Mutating a minibinder against a RinA family phage transcriptional regulator

The target is a RinA family phage transcriptional regulator from Ruminococcus, or possibly one domain of it.

Target sequence: MTAKEYLQNAYKIERRVKIIENKVKKLRSQLEYAGISYESAGASHGSCNGDKMSSTIERIAEYERRQQELALILIDKRLQIEQSIDAVADADQREVLERRYLFYQRWVGKFDKENGEYIMGITDYMNYSERTIYKIHGEALKHIIVPKECSEMQ

Starting binder sequence: NDLEENDNFPVDLDAELRRTRSLMRGIRAFLRLTPGGSAEERAARAYARRILRFLQKIERSFEEQLRNQ

A model of the two together, with the target as the first chain:
């Protein structure tokens, strides 16, 4: 496993958590719609609608338990990554790695046309050019020691 | 080239901040309820304090990012 791949592991878990959050949101919306449909129908298909609502509630509970499990794994991975970055001697190299892989910041700033706002990138926070940031990043990766367990897994 | 090519991938900072704060509340509750009488409890408390310090760093970063929008 490369240093870059190792540093990206927390973001990969974060994406899985987001997917689960979206599934819960969709299932909760289905509960709200079913409640409206149940009232509007005037006549209950009780066992059918009740079974569907109960199944949906059970799926929400299952996804929420999975979300808690992933949150613990995410914390553990982020802490491991932070410790690896802390071992890098150069302050600029540490800051680039932290901003990118722990704080999920963009490399370069971007104007958000929809909101009329400028979204800062690492270049803006550190007052360096894009070229300089990529140079610092490339050197920083050379100093990351990938844990043996991550190199041997999978 | 996942993160580098996908530099525009959105991060929902408000959701991330809420999740971070929720985890911090859980850690603080654990520390309040776990007196540290056994070696295992002392080790768990030390690990929990390390996690809490790290989450505080993350919280400050997300707050900074939100202020700079």
């Amino acid at each position: 496993m490369t240093a870059k791949e190792y540093l990206q592991n927390a973001y990969k878990i974060e994406r899985r958590v987001k997917i689960i959050e979206n599934k819960v949101k969709k299932l909760r919306s289905q509960l709200e719609y079913a409640g409206i449909s149940y009232e509007s129908a005037g006549a209950s298909h009780g066992s059918c609608n009740g079974d569907k609502m109960s199944s949906t509630i059970e799926r929400i509970a299952e996804y929420e338990r999975r979300q808690q499990e992933l949150a613990l794994i995410l914390i553990d991975k982020r802490l491991q990554i932070e410790q690896s970055i802390d071992a890098v001697a150069d302050a600029d190299q540490r800051e680039v790695l932290e901003r990118r892989y722990l704080f999920y910041q963009r490399w370069v700033g971007k104007f958000d046309k929809e909101n009329g706002e400028y979204i800062m990138g690492i270049t803006d926070y550190m007052n360096y050019s894009e070229r300089t940031i990529y140079k610092i990043h490339g050197e920083a990766l050379k100093h990351i020691i990938v844990p043996k367990e991550c190199s041997e897994m999978q | 080239n996942d993160l580098e090519e996908n530099d525009n991938f959105p991060v929902d900072l408000d959701a991330e901040l809420r999740r971070t704060r929720s985890l911090m509340r859980g850690i603080r509750a654990f520390l309040r309820l776990t007196p540290g009488g056994s070696a295992e409890e002392r080790a768990a408390r030390a690990y929990a304090r390390r996690i809490l310090r790290f989450l505080q760093k993350i919280e400050r970063s997300f707050e900074e990012q939100l202020r700079n929008q």

All structures and binding effects here are computed predictions, and none is an experimental measurement.

1. Problem: Binder loop residue E4 only grazes target R100 and W107. What does shortening it with E4D do? Solution: The variant ranks about the same, so the starting design remains the parent, the best design so far. D4 forms a salt bridge with target K4 and binder Q69 meets target E117, without a net predicted benefit.

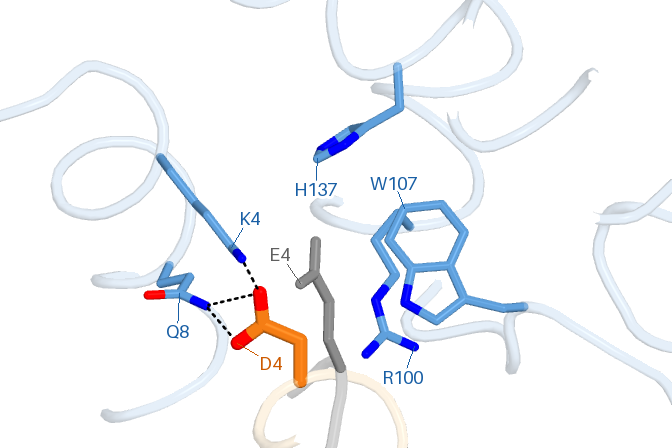
E4D near target K4, Q8, R100 and W107, with the old side chain gray, the new one orange and target residues blue. Each close-up shows one of several predicted models, with close polar atoms joined by dashes; the discussion ignores those that don't recur across predictions.

2. Problem: In binder helix 2, I58 rests against target R78, L102 and F103, while F62 brushes R78 and F103. How does I58R+F62Y fare? Solution: It ranks worse and is dropped. The binder cannot be placed reliably. A positive charge beside target R78 may be unfavorable, but this step alone cannot separate the mutations.

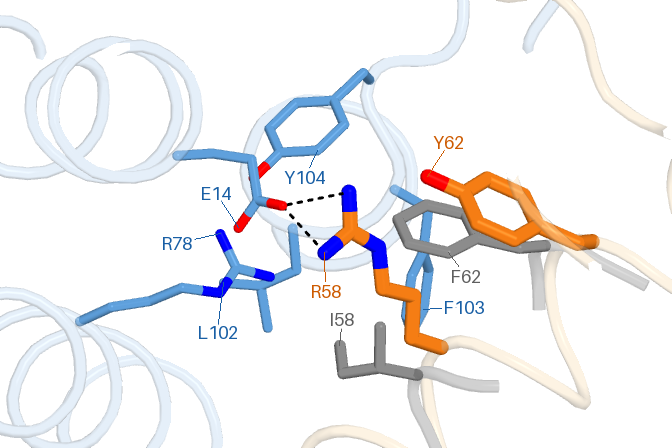
I58R+F62Y with target E14, R78, L102, F103 and Y104.

3. Problem: S61, in binder helix 2, lies against target F103. What happens with S61E? Solution: The mutation is predicted to impair binding, and the parent stays. The new pose is uncertain, though a longer, charged side chain plausibly fits poorly against the aromatic ring.

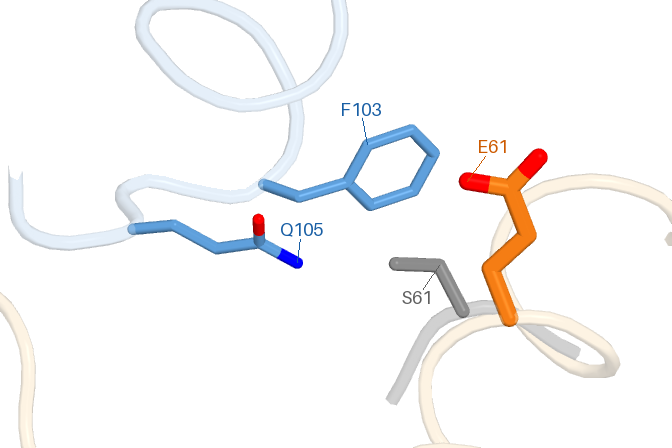
S61E beside target F103 and Q105.

4. Problem: At the end of binder helix 2, N68 touches target M120 and hydrogen bonds to target Y125. What follows from N68M? Solution: Affinity is expected to fall, so N68 is kept. No dependable pose emerges, but methionine lacks the amide that makes the hydrogen bond, a possible cause.

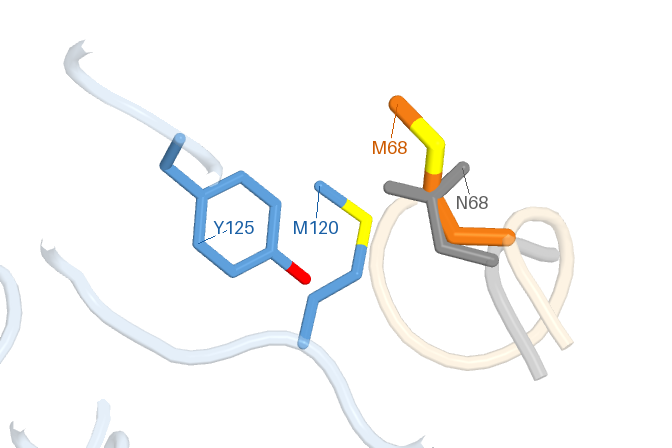
N68M beside target M120 and Y125.

5. Problem: Q65, in binder helix 2, hydrogen bonds to the backbone of target F103 and contacts target Q105. How does Q65M compare? Solution: It ranks worse and is set aside. Its geometry is unresolved. Methionine has a similar length but cannot donate a hydrogen bond, suggesting that the amide matters.

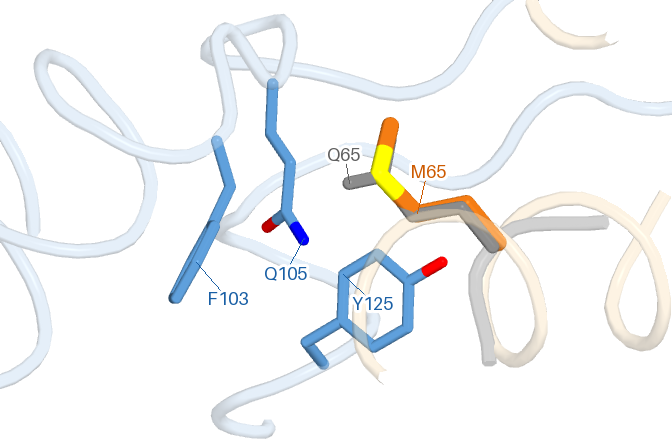
Q65M with target F103, Q105 and Y125.

6. Problem: Binder loop residue L3 contacts target Q8, Y11 and Y101, and its backbone hydrogen bonds to target R100. What does L3V do? Solution: Predicted binding is essentially unchanged, and L3 stays. V3 has no lasting contact, and binder K57 and I58 lose touch with target E82 and R78, respectively. Binder R19 gains target V17 and binder F62 gains target Y104, which may compensate.

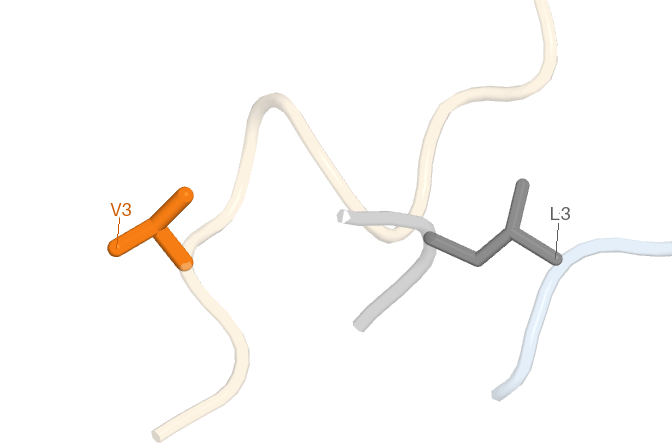
L3V with the old binder overlaid on the new pose, and no target residue near enough to draw.

7. Problem: I51, in binder helix 2, leans on target L79. What comes of trimming it with I51A? Solution: The modelled interface improves, and this becomes the parent. A51 only skims target I75 and L79, while binder R19 gains contact with target V17. Less bulk may let the helices settle more comfortably against the target.

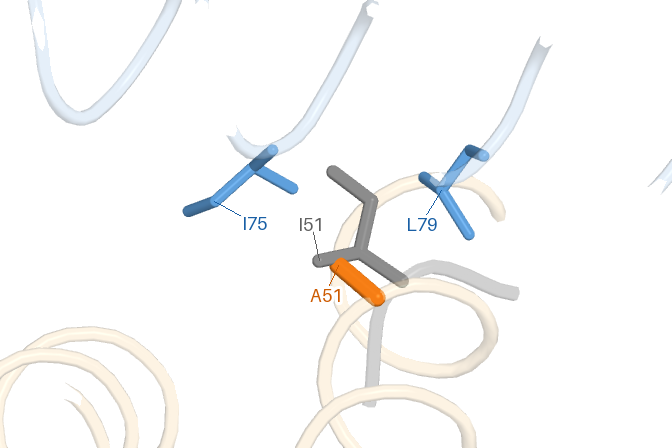
I51A beside target I75 and L79.

8. Problem: E64, in binder helix 2, sits against target Y125. What is the effect of E64L? Solution: It is predicted to destabilize the complex severely and is discarded. Without a trustworthy pose, the cause is unclear. The site may be partly exposed to water, which would suit glutamate better than leucine.

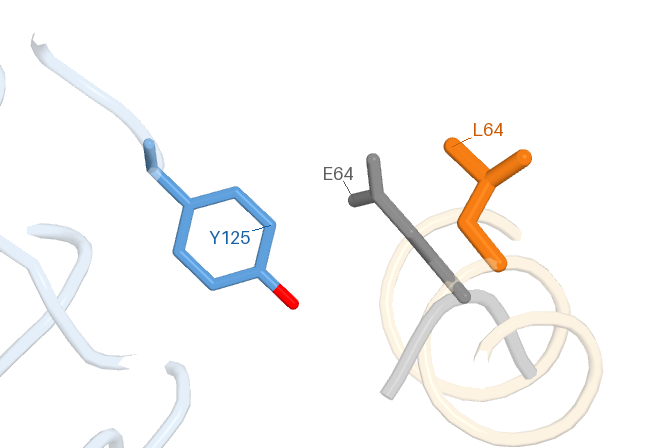
E64L beside target Y125.

9. Problem: In binder helix 1, L23 touches target I75. How does the larger side chain of L23Y fare? Solution: It is expected to enhance affinity and joins the parent. Y23 keeps target I75 and also reaches A71, so the ring probably covers more of this nonpolar patch, although its hydroxyl could matter too.

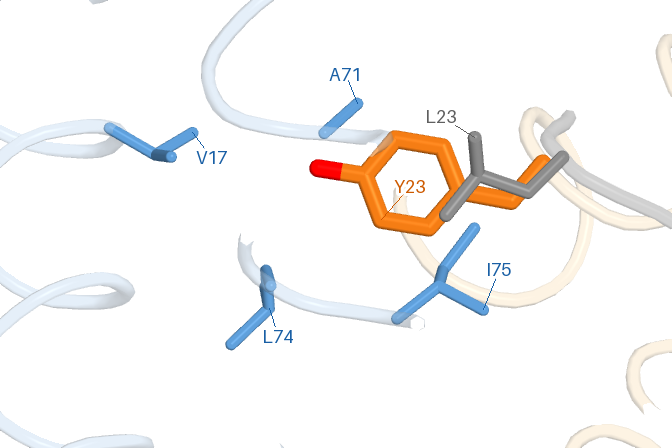
L23Y with target V17, A71, L74 and I75.

10. Problem: Binder E4 has no persistent partner in this parent, while binder Q65 still bonds to the backbone of target F103 and touches Q105. What does E4K+Q65E do? Solution: The pair ranks far worse and is dropped. No reliable pose results. Glutamate cannot donate a hydrogen bond as glutamine does, which would fit step 5, but the charge reversal E4K may contribute.

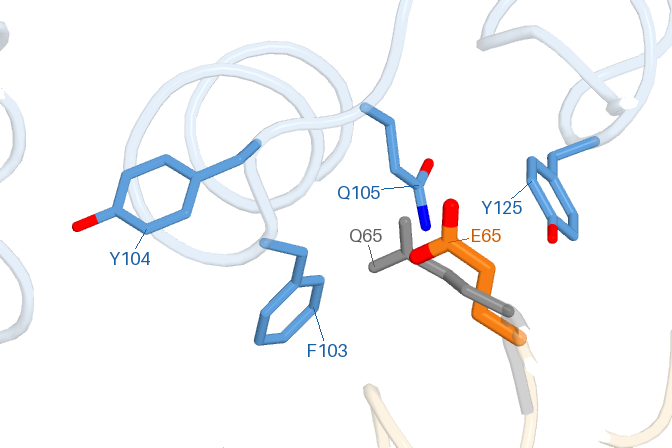
Q65E with target F103, Y104, Q105 and Y125.

11. Problem: R19, in binder helix 1, forms salt bridges with target E14 and E21 and contacts V17. What happens with R19K? Solution: The modelled interface deteriorates, so R19 stays. K19 keeps the salt bridges but loses target V17. Charge alone seems insufficient, and arginine's broader end may supply useful packing.

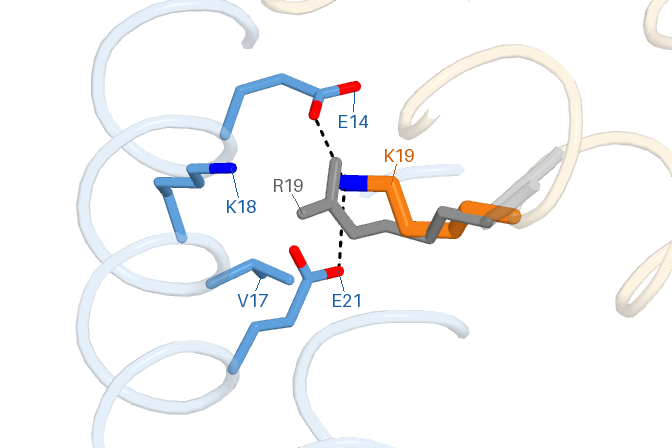
R19K with target E14, V17, K18 and E21.

12. Problem: Binder loop residue D12 pairs with target K18 in the starting design but has no stable contact in the parent. How does D12I rank? Solution: Far worse, and the parent is retained. I12 also finds no steady partner, while binder L3 gains target W107. These contacts do not explain the drop; perhaps aspartate supports the loop's shape.

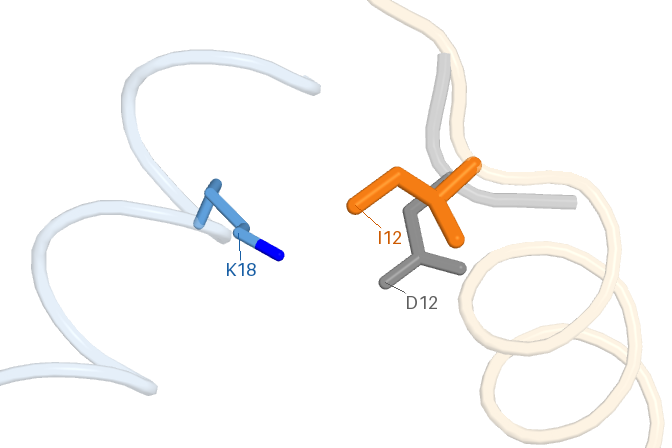
D12I near target K18.

13. Problem: Binder loop residue D7 touches target W107 and makes a backbone hydrogen bond to target R100, while A15 in binder helix 1 has no regular partner. What does D7G+A15E do? Solution: The pair is predicted to improve binding, and both are carried forward. G7 keeps the backbone bond, and E15 forms a salt bridge with target K18. Binder N8 gains a hydrogen bond to target R100, and binder R18 a salt bridge with target E21. Loop flexibility, charge pairing or both could be responsible.

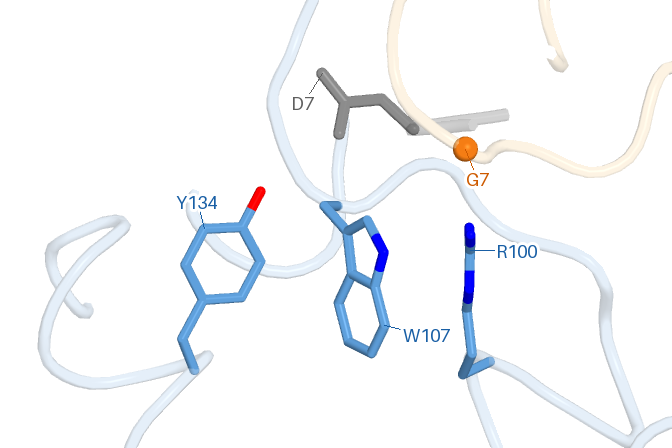
D7G with target R100, W107 and Y134.

14. Problem: Binder Y23 covers target A71 and I75. What happens when Y23F removes its hydroxyl? Solution: The mutation is expected to reduce affinity sharply, so Y23 stays. F23 touches the same residues, but binder N8, E16 and R18 lose their interactions with target R100, E14 and E21, respectively. Ring size alone therefore seems not to explain step 9. The hydroxyl may influence how the binder sits, though it has no evident bonding partner.

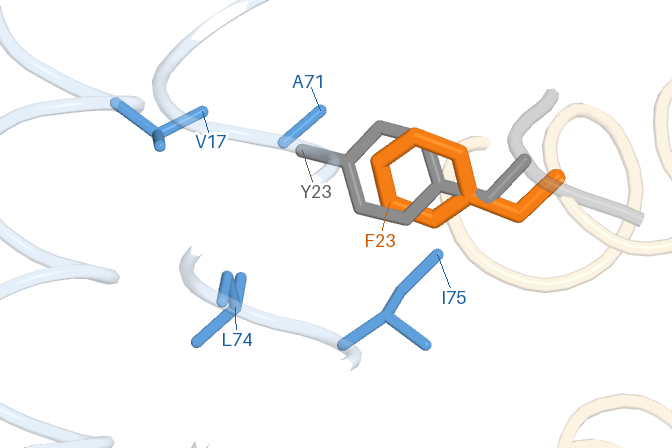
Y23F with target V17, A71, L74 and I75.

15. Problem: Binder F62 now rests on target F103 and Y104. What does F62Y do alone? Solution: The ranking hardly moves, and the parent stands. Y62 hydrogen bonds to target R78 and keeps F103 but not Y104. Binder L3 and I58 gain packing while N8 loses its bond to target R100, so the changes may cancel. This points to I58R as the likelier liability in step 2, albeit in a different parent.

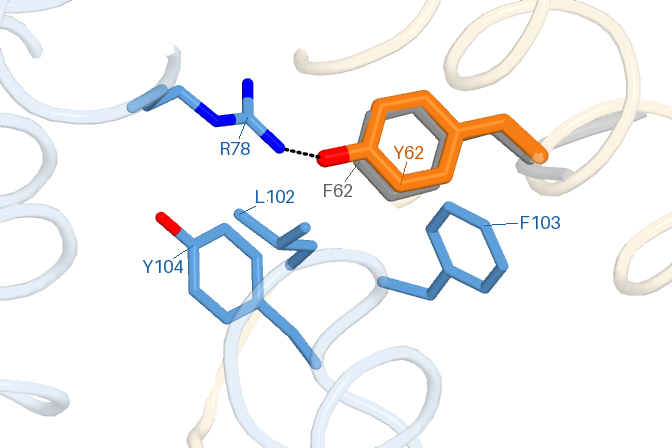
F62Y with target R78, L102, F103 and Y104.

16. Problem: Binder S61 still lies against target F103. How does an aromatic ring fare there, with S61Y? Solution: It is predicted to impair binding greatly and is not kept. The pose is uncertain, but with both glutamate and tyrosine ranking below serine, limited space is a reasonable inference.

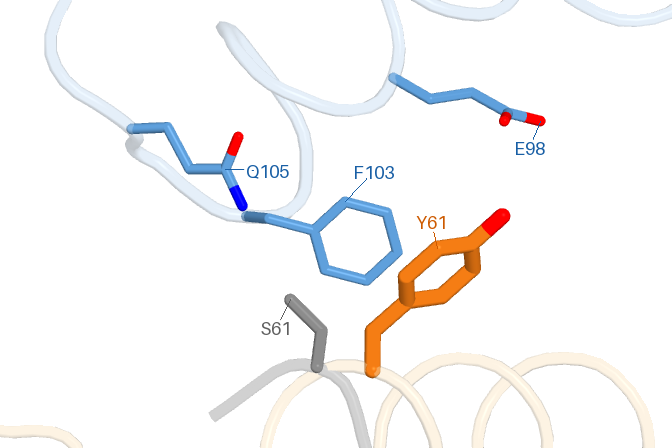
S61Y with target E98, F103 and Q105.

17. Problem: Binder loop residue N8 hydrogen bonds to target R100 and touches R106. What follows from N8A? Solution: Expected affinity is about the same, and N8 remains. A8 makes no sustained contact, suggesting that the asparagine's interactions add little overall.

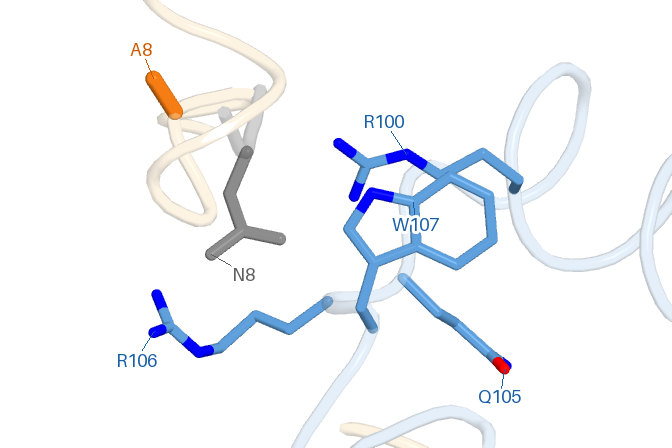
N8A with target R100, Q105, R106 and W107.

18. Problem: F54, in binder helix 2, contacts target R78, L79, E82 and L102. What does F54L do? Solution: It is predicted to stabilize the complex and enters the parent. L54 keeps all but target L102. Binder K57 loses its salt bridge with target E82, and binder I58 loses target L102. Meanwhile, the backbone of binder D2 bonds to target R15, and binder L3 gains target Y11 and K12. The smaller side chain may permit a shift that seats the loop better.

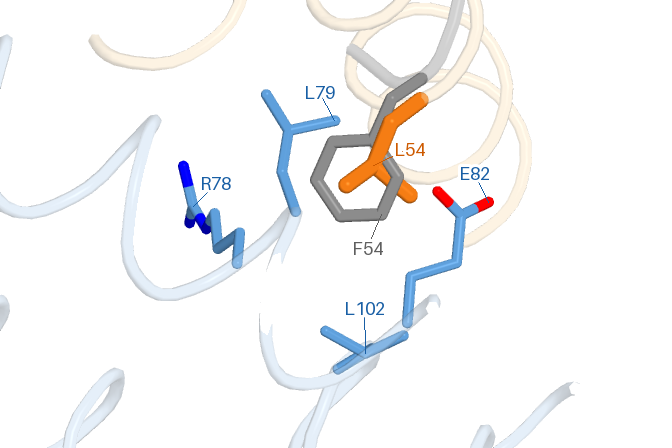
F54L with target R78, L79, E82 and L102.

The best design overall carries D7G+A15E+L23Y+I51A+F54L. It ranks far better than the start, and its interface is predicted with confidence.

Final binder sequence: NDLEENGNFPVDLDEELRRTRSYMRGIRAFLRLTPGGSAEERAARAYARRALRLLQKIERSFEEQLRNQ

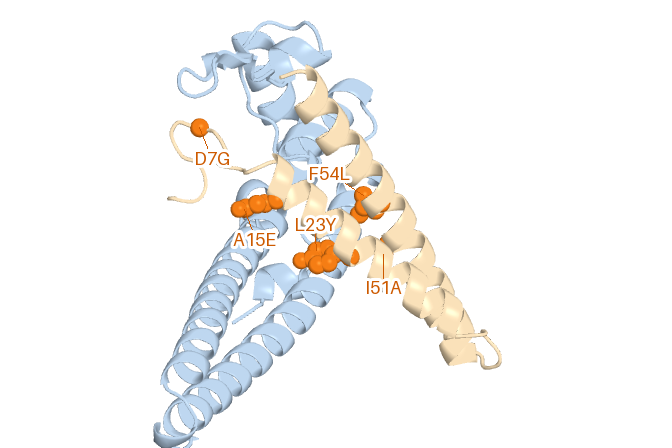
The final complex, with the target pale blue, the binder pale orange and side chains that differ from the start as orange spheres.

What does this target want from a binder? Along the target helix bearing A71, I75 and L79, the predictions favor carefully sized side chains: tyrosine at binder position 23, a small alanine at 51 and leucine at 54. Target E14, V17 and E21 suit arginine at binder position 19, which offers both charge and packing. Around target F103 and Y125, the favored binder has a nonpolar residue at 58, a small one at 61, glutamate at 64 and hydrogen-bonding amides at 65 and 68.

The binder's opening loop lies along target Y11, R100 and W107, and tolerates L3V, E4D and N8A individually. Binder G7 and E15 are favored as a pair, although the salt bridge from E15 does not persist in the final model. The predictions argue against bulk at binder position 61, nonpolar replacements at 12, 64, 65 and 68, and probably positive charge at 58. They also disfavor R19K and Y23F, however conservative those mutations look.